Sequence variants of a nanobody against acyl carrier protein

The target is acyl carrier protein from Actinomycetes.

Target sequence (possibly one domain of the protein): MITVETVCTLIAKKLGKKAADLTLDADTAFDSVGLSSLQIADIVYTIEDDAEVELDPSQAASVKTVGDLVNLIETTRAAGATT

Starting nanobody, numbered sequentially along the chain: EVQLVESGGGVVQPGGSLRLSCAASGFTFSDKRMYWYRQAAGIERELIASIFRSGNAKYVDSVKGRFTISRDNSENTMYLQMNSLRAEDTGLYYCARPAFPSAFRGLLGPDGGYYWGQGTLVTVSS

All structures here, and every effect of a replacement on binding, are computed rather than measured.

Round 1. Problem: What happens on changing the binder's arginine 33 to histidine, in CDR1? Solution: Predicted binding is reduced, so the starting design remains the current lead. Arg33 forms salt bridges with the target's Glu48 and Asp49, while the histidine variant cannot be placed reliably. A shorter, mostly uncharged side chain is probably a poor partner for these acidic residues.

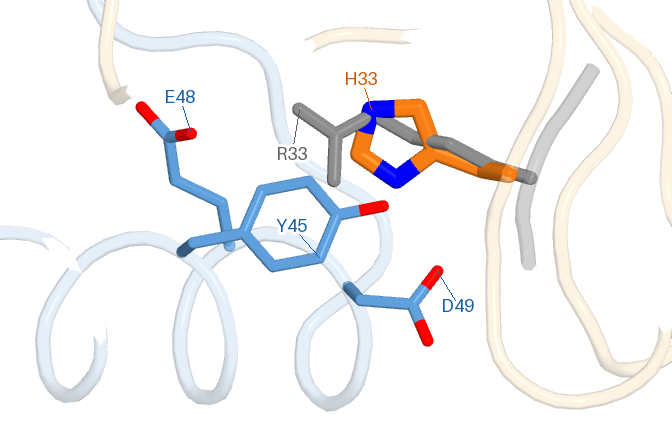
Arginine 33 to histidine, with the old side chain in gray, the new one in orange, and target residues Tyr45, Glu48 and Asp49 in blue. Dashes in these pictures mark polar contacts in a single prediction; the text counts only contacts that most of the models share.

Round 2. Problem: How does asparagine 56 to lysine, in the binder's CDR2, fare? Solution: It ranks about the same and is not kept. Asn56 hydrogen-bonds to the target's Glu52. Lysine could in principle pair with that glutamate, but the variant's structure is too uncertain to tell.

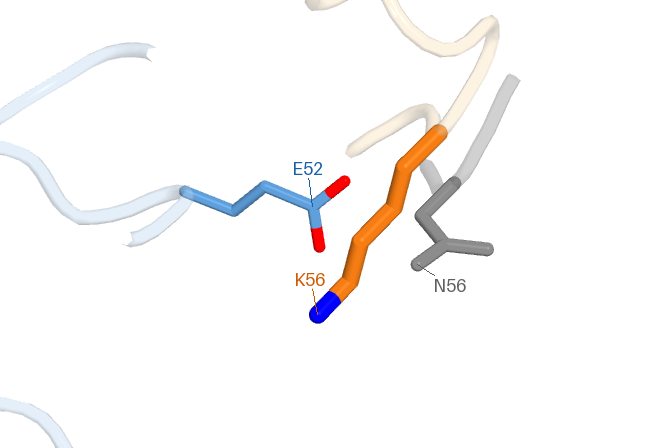
Asparagine 56 to lysine, shown with the target's Glu52.

Round 3. Problem: What does alanine 103 to leucine do in the binder's CDR3? Solution: It is predicted to boost binding, and this variant becomes the current lead. Ala103 rests against the target's Leu55, whereas leucine also reaches Val44, Ala60 and Val63. Its backbone keeps a hydrogen bond to target Glu48 but loses the one to Leu55, and the binder's Phe104 gains contact with target Ile40. Filling this hydrophobic patch more fully seems to outweigh the lost bond.

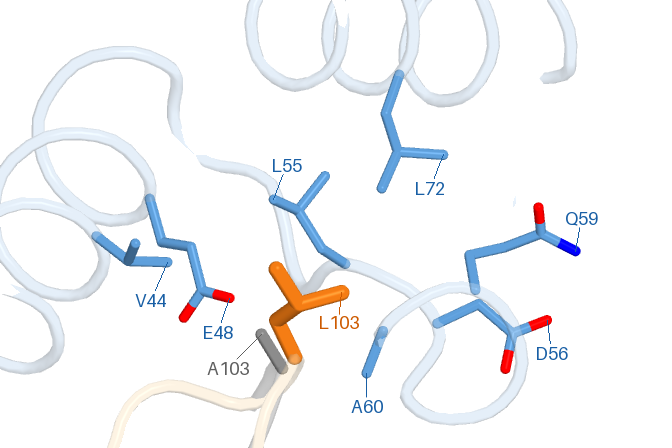
Alanine 103 to leucine, among target residues including Val44, Glu48, Leu55 and Ala60.

Round 4. Problem: Next door in CDR3, what follows from changing phenylalanine 104 to methionine? Solution: The variant is expected to be a weaker binder, so Phe104 stays. The ring lies against the target's Ile40, Ala41, Val44 and Ala60, and methionine keeps all but Ala60. That difference need not be the cause, since a flexible, unbranched chain may also cost more to hold in place.

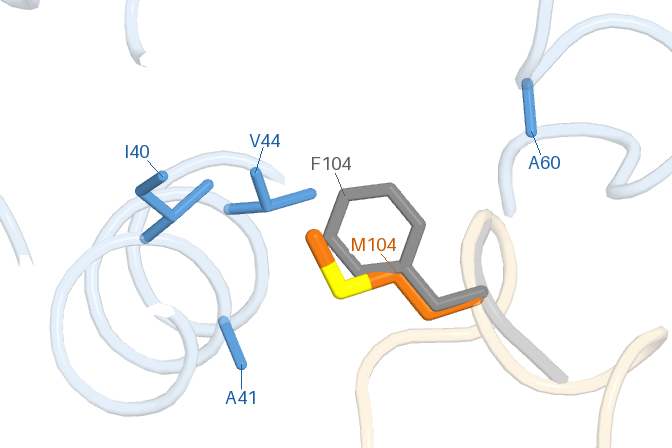
Phenylalanine 104 to methionine, with the target's Ile40, Ala41, Val44 and Ala60.

Round 5. Problem: What is the effect of phenylalanine 100 to leucine, also in CDR3? Solution: The replacement is predicted to be neutral and is set aside. Either side chain only grazes the target's Tyr45, which may explain the tolerance. Elsewhere, the binder's Arg105 gains a salt bridge with target Glu54, while its Pro98 loses a backbone hydrogen bond to target Tyr45.

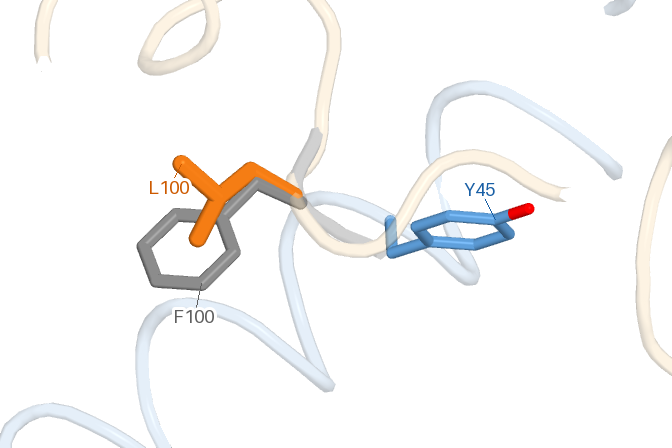
Phenylalanine 100 to leucine, beside the target's Tyr45.

Round 6. Problem: How does the binder respond to changing leucine 103 to tyrosine? Solution: It ranks far worse, and leucine is retained. Leu103 nestles among the target's Val44, Leu55, Ala60 and Val63, but no dependable arrangement emerges with tyrosine. A rigid ring with a polar tip may be too much for this nonpolar recess.

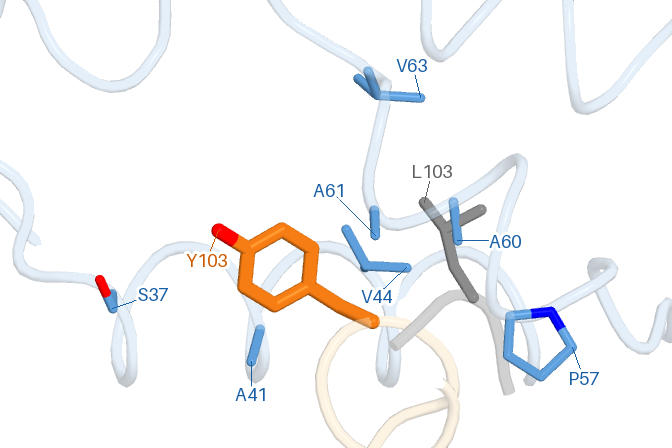
Leucine 103 to tyrosine, with target residues including Val44, Pro57, Ala60 and Val63.

Round 7. Problem: What comes of phenylalanine 52 to asparagine, in CDR2? Solution: Predicted binding is sharply reduced, so the current lead stands. Phe52 lies against the target's Glu52, and the asparagine variant's contacts are unresolved. Even a charged residue like glutamate has a nonpolar stretch, which a broad ring probably covers better than a small amide can.

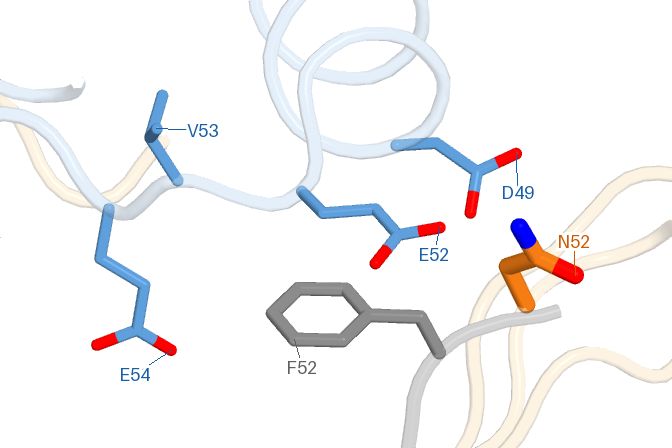
Phenylalanine 52 to asparagine, with the target's Asp49, Glu52, Val53 and Glu54.

Round 8. Problem: Where does proline 101 to serine, in CDR3, leave the design? Solution: It is expected to be a much weaker binder and is dropped. Pro101 sits on a target helix, touching Ala41, Val44 and Tyr45. With serine the complex cannot be modelled with confidence, perhaps because both the ring's close fit and its restraint on the loop are gone.

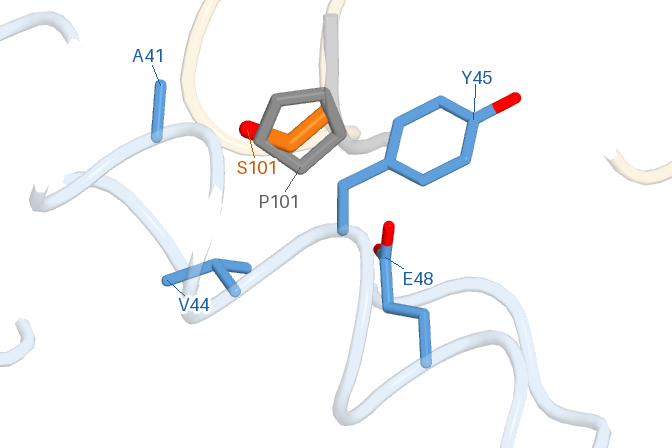
Proline 101 to serine, with the target's Ala41, Val44, Tyr45 and Glu48.

Round 9. Problem: What about changing the binder's phenylalanine 104 to proline? Solution: This is predicted to be strongly deleterious, and Phe104 remains. Phenylalanine spans the target's Ile40, Ala41, Val44 and Ala60, while the proline variant has no trustworthy placement. Proline restricts the backbone and removes its amide hydrogen, which could distort the loop here.

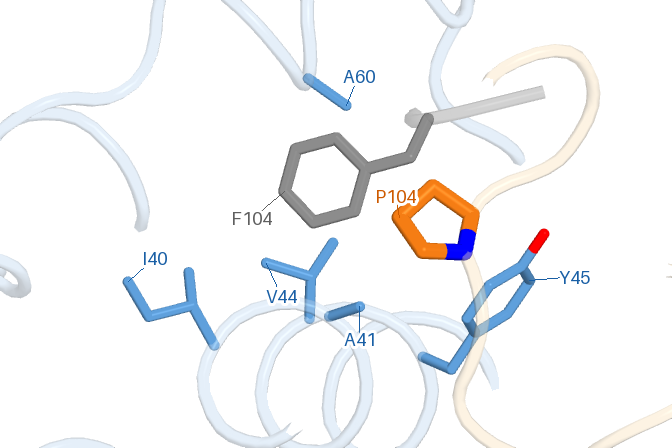
Phenylalanine 104 to proline, with target residues including Ile40, Ala41, Val44 and Ala60.

Round 10. Problem: How does proline 101 to leucine in the binder compare? Solution: It ranks far below the current lead and is discarded. Proline's contacts with the target's Ala41, Val44 and Tyr45 give way to an uncertain structure. Leucine is nonpolar too, so the position seems to depend on shape or backbone geometry more than on hydrophobicity alone.

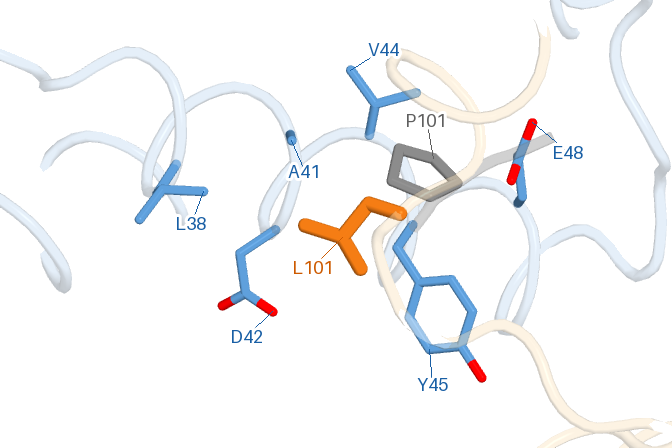
Proline 101 to leucine, among target residues including Ala41, Asp42, Val44 and Tyr45.

Round 11. Problem: What results from changing the binder's phenylalanine 104 to leucine? Solution: Predicted binding is essentially unchanged, and phenylalanine is carried forward. Leucine touches only the target's Ala41, giving up Ile40, Val44 and Ala60, while the binder's Phe52 picks up target Val53 and Glu54. Those gains might compensate, but the contacts at position 104 do not explain why leucine fares better than methionine.

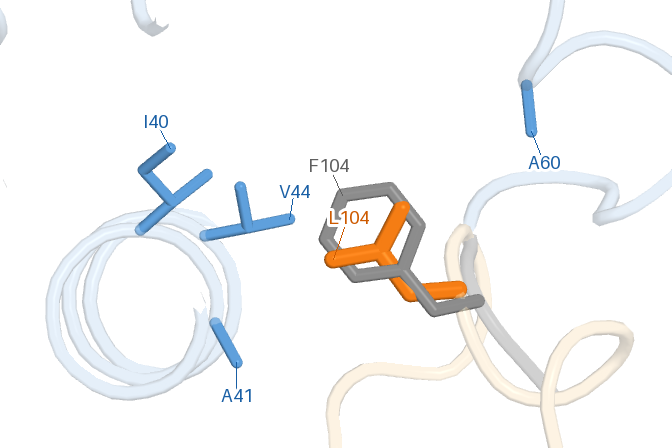
Phenylalanine 104 to leucine, with the target's Ile40, Ala41, Val44 and Ala60.

Round 12. Problem: What does alanine 99 to valine do in CDR3? Solution: Predicted binding is greatly improved, making this variant the current lead. Valine, like alanine, only brushes the target's Tyr45, so its own contacts do not explain the gain. However, the binder's Arg33 now leans on that tyrosine and hydrogen-bonds to its backbone, and the binder's Phe52 gains contact with target Val53. The branched side chain may steady CDR3 and help the neighboring loops settle.

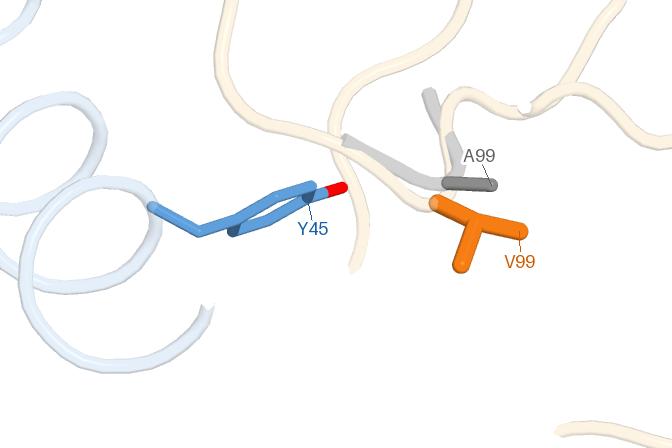
Alanine 99 to valine, beside the target's Tyr45.

Round 13. Problem: Back in CDR1, what is the effect of arginine 33 to isoleucine? Solution: It is predicted to diminish binding severely, so arginine stays. Arg33 now combines its contacts to the target's Tyr45 with salt bridges to Glu48 and Asp49. The isoleucine variant cannot be positioned reliably, plausibly because it has neither the charge nor the reach.

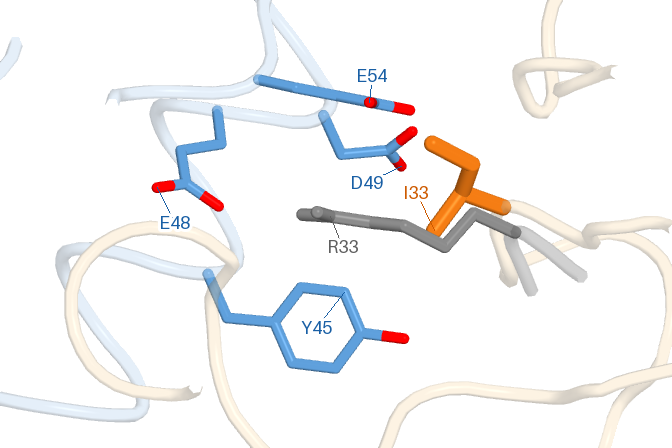
Arginine 33 to isoleucine, with the target's Tyr45, Glu48, Asp49 and Glu54.

Round 14. Problem: With Val99 in the binder, how does leucine 103 to tyrosine fare? Solution: It again ranks far worse and is not adopted. Leu103 here touches the target's Val44, Leu55 and Ala60, while tyrosine once more leaves the structure in doubt. A similar result in both backgrounds suggests a local mismatch in size or polarity.

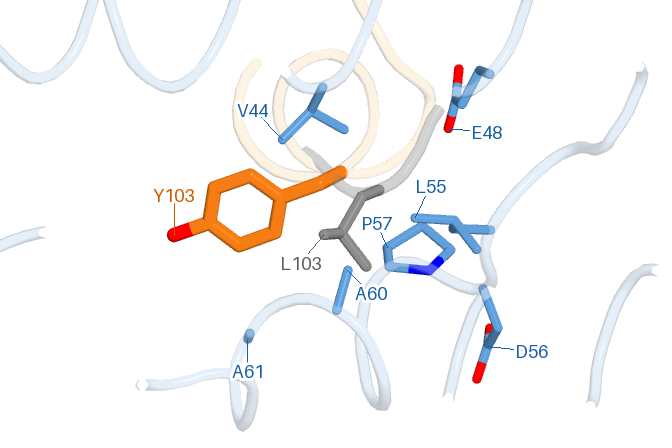
Leucine 103 to tyrosine, with target residues including Val44, Glu48, Leu55 and Ala60.

Round 15. Problem: What happens with phenylalanine 52 to glutamine in CDR2? Solution: A much weaker binder is expected, so Phe52 is kept. Its ring now covers the target's Glu52, Val53 and Glu54, and the glutamine variant yields no convincing complex. Glutamine is longer than asparagine yet also does poorly, which points to a need for a broad, nonpolar face.

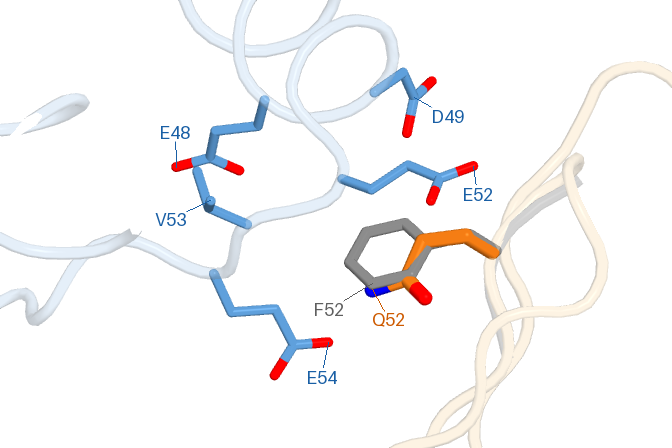
Phenylalanine 52 to glutamine, laid onto the earlier design's pose, with target residues including Glu52, Val53 and Glu54.

Round 16. Problem: What follows from changing the binder's proline 101 to valine? Solution: The replacement is predicted to be highly deleterious, and the current lead holds. Pro101 still meets the target's Ala41, Val44 and Tyr45, whereas valine's contacts cannot be established. Valine is close to proline in size, so together with serine and leucine it suggests that the ring itself matters.

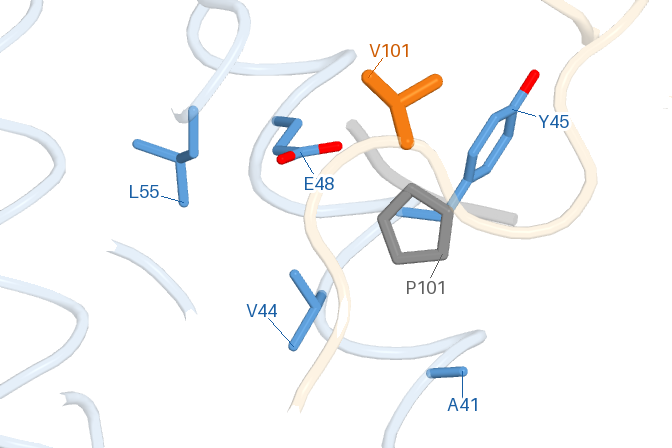
Proline 101 to valine, with target residues including Ala41, Val44 and Tyr45.

The best design overall comes from round 12 and carries alanine 99 to valine and alanine 103 to leucine. It ranks far better than the start, and its interface is predicted with moderate confidence.

Final sequence: EVQLVESGGGVVQPGGSLRLSCAASGFTFSDKRMYWYRQAAGIERELIASIFRSGNAKYVDSVKGRFTISRDNSENTMYLQMNSLRAEDTGLYYCARPVFPSLFRGLLGPDGGYYWGQGTLVTVSS

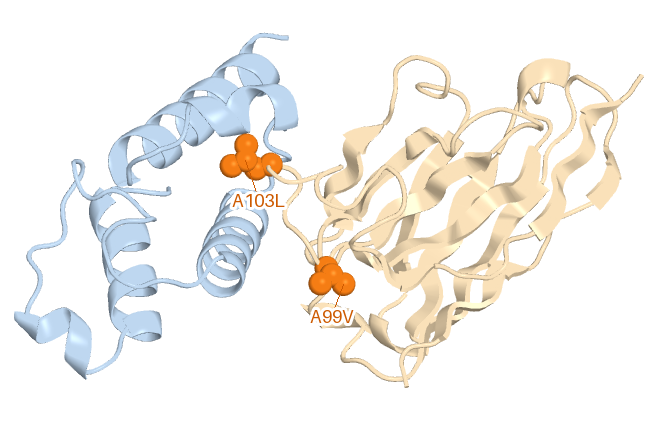
The whole final complex, with the target in pale blue, the binder in pale orange, and the binder's Val99 and Leu103 side chains as orange spheres.

So what does this target want from a binder? The predictions favor a closely fitted, nonpolar CDR3 against the target's Ile40, Ala41, Val44, Tyr45, Leu55 and Ala60. In the binder, that means proline at 101, leucine at 103, and phenylalanine or leucine at 104. Valine is strongly preferred over alanine at 99, although it hardly meets the target.

Beside that patch the target is acidic, and the predictions favor the binder's Arg33 facing Glu48 and Asp49, with its Phe52 lying across target residues Glu52 to Glu54. In the final model, the binder's Arg53 and Arg105 add salt bridges to target Asp50 and Glu54, respectively. Its Tyr35 and Ser50 hydrogen-bond to target Glu54, its Ser54 and Asn56 to Glu52, and its Ser102 to Glu48 and Leu55. Of these supporting positions only 56 is varied, and it tolerates lysine.

The predictions argue against histidine or isoleucine at binder position 33, polar amides at 52, and serine, leucine or valine at 101. They also disfavor tyrosine at 103 and methionine or proline at 104, so shape appears to count as much as nonpolar character in this loop.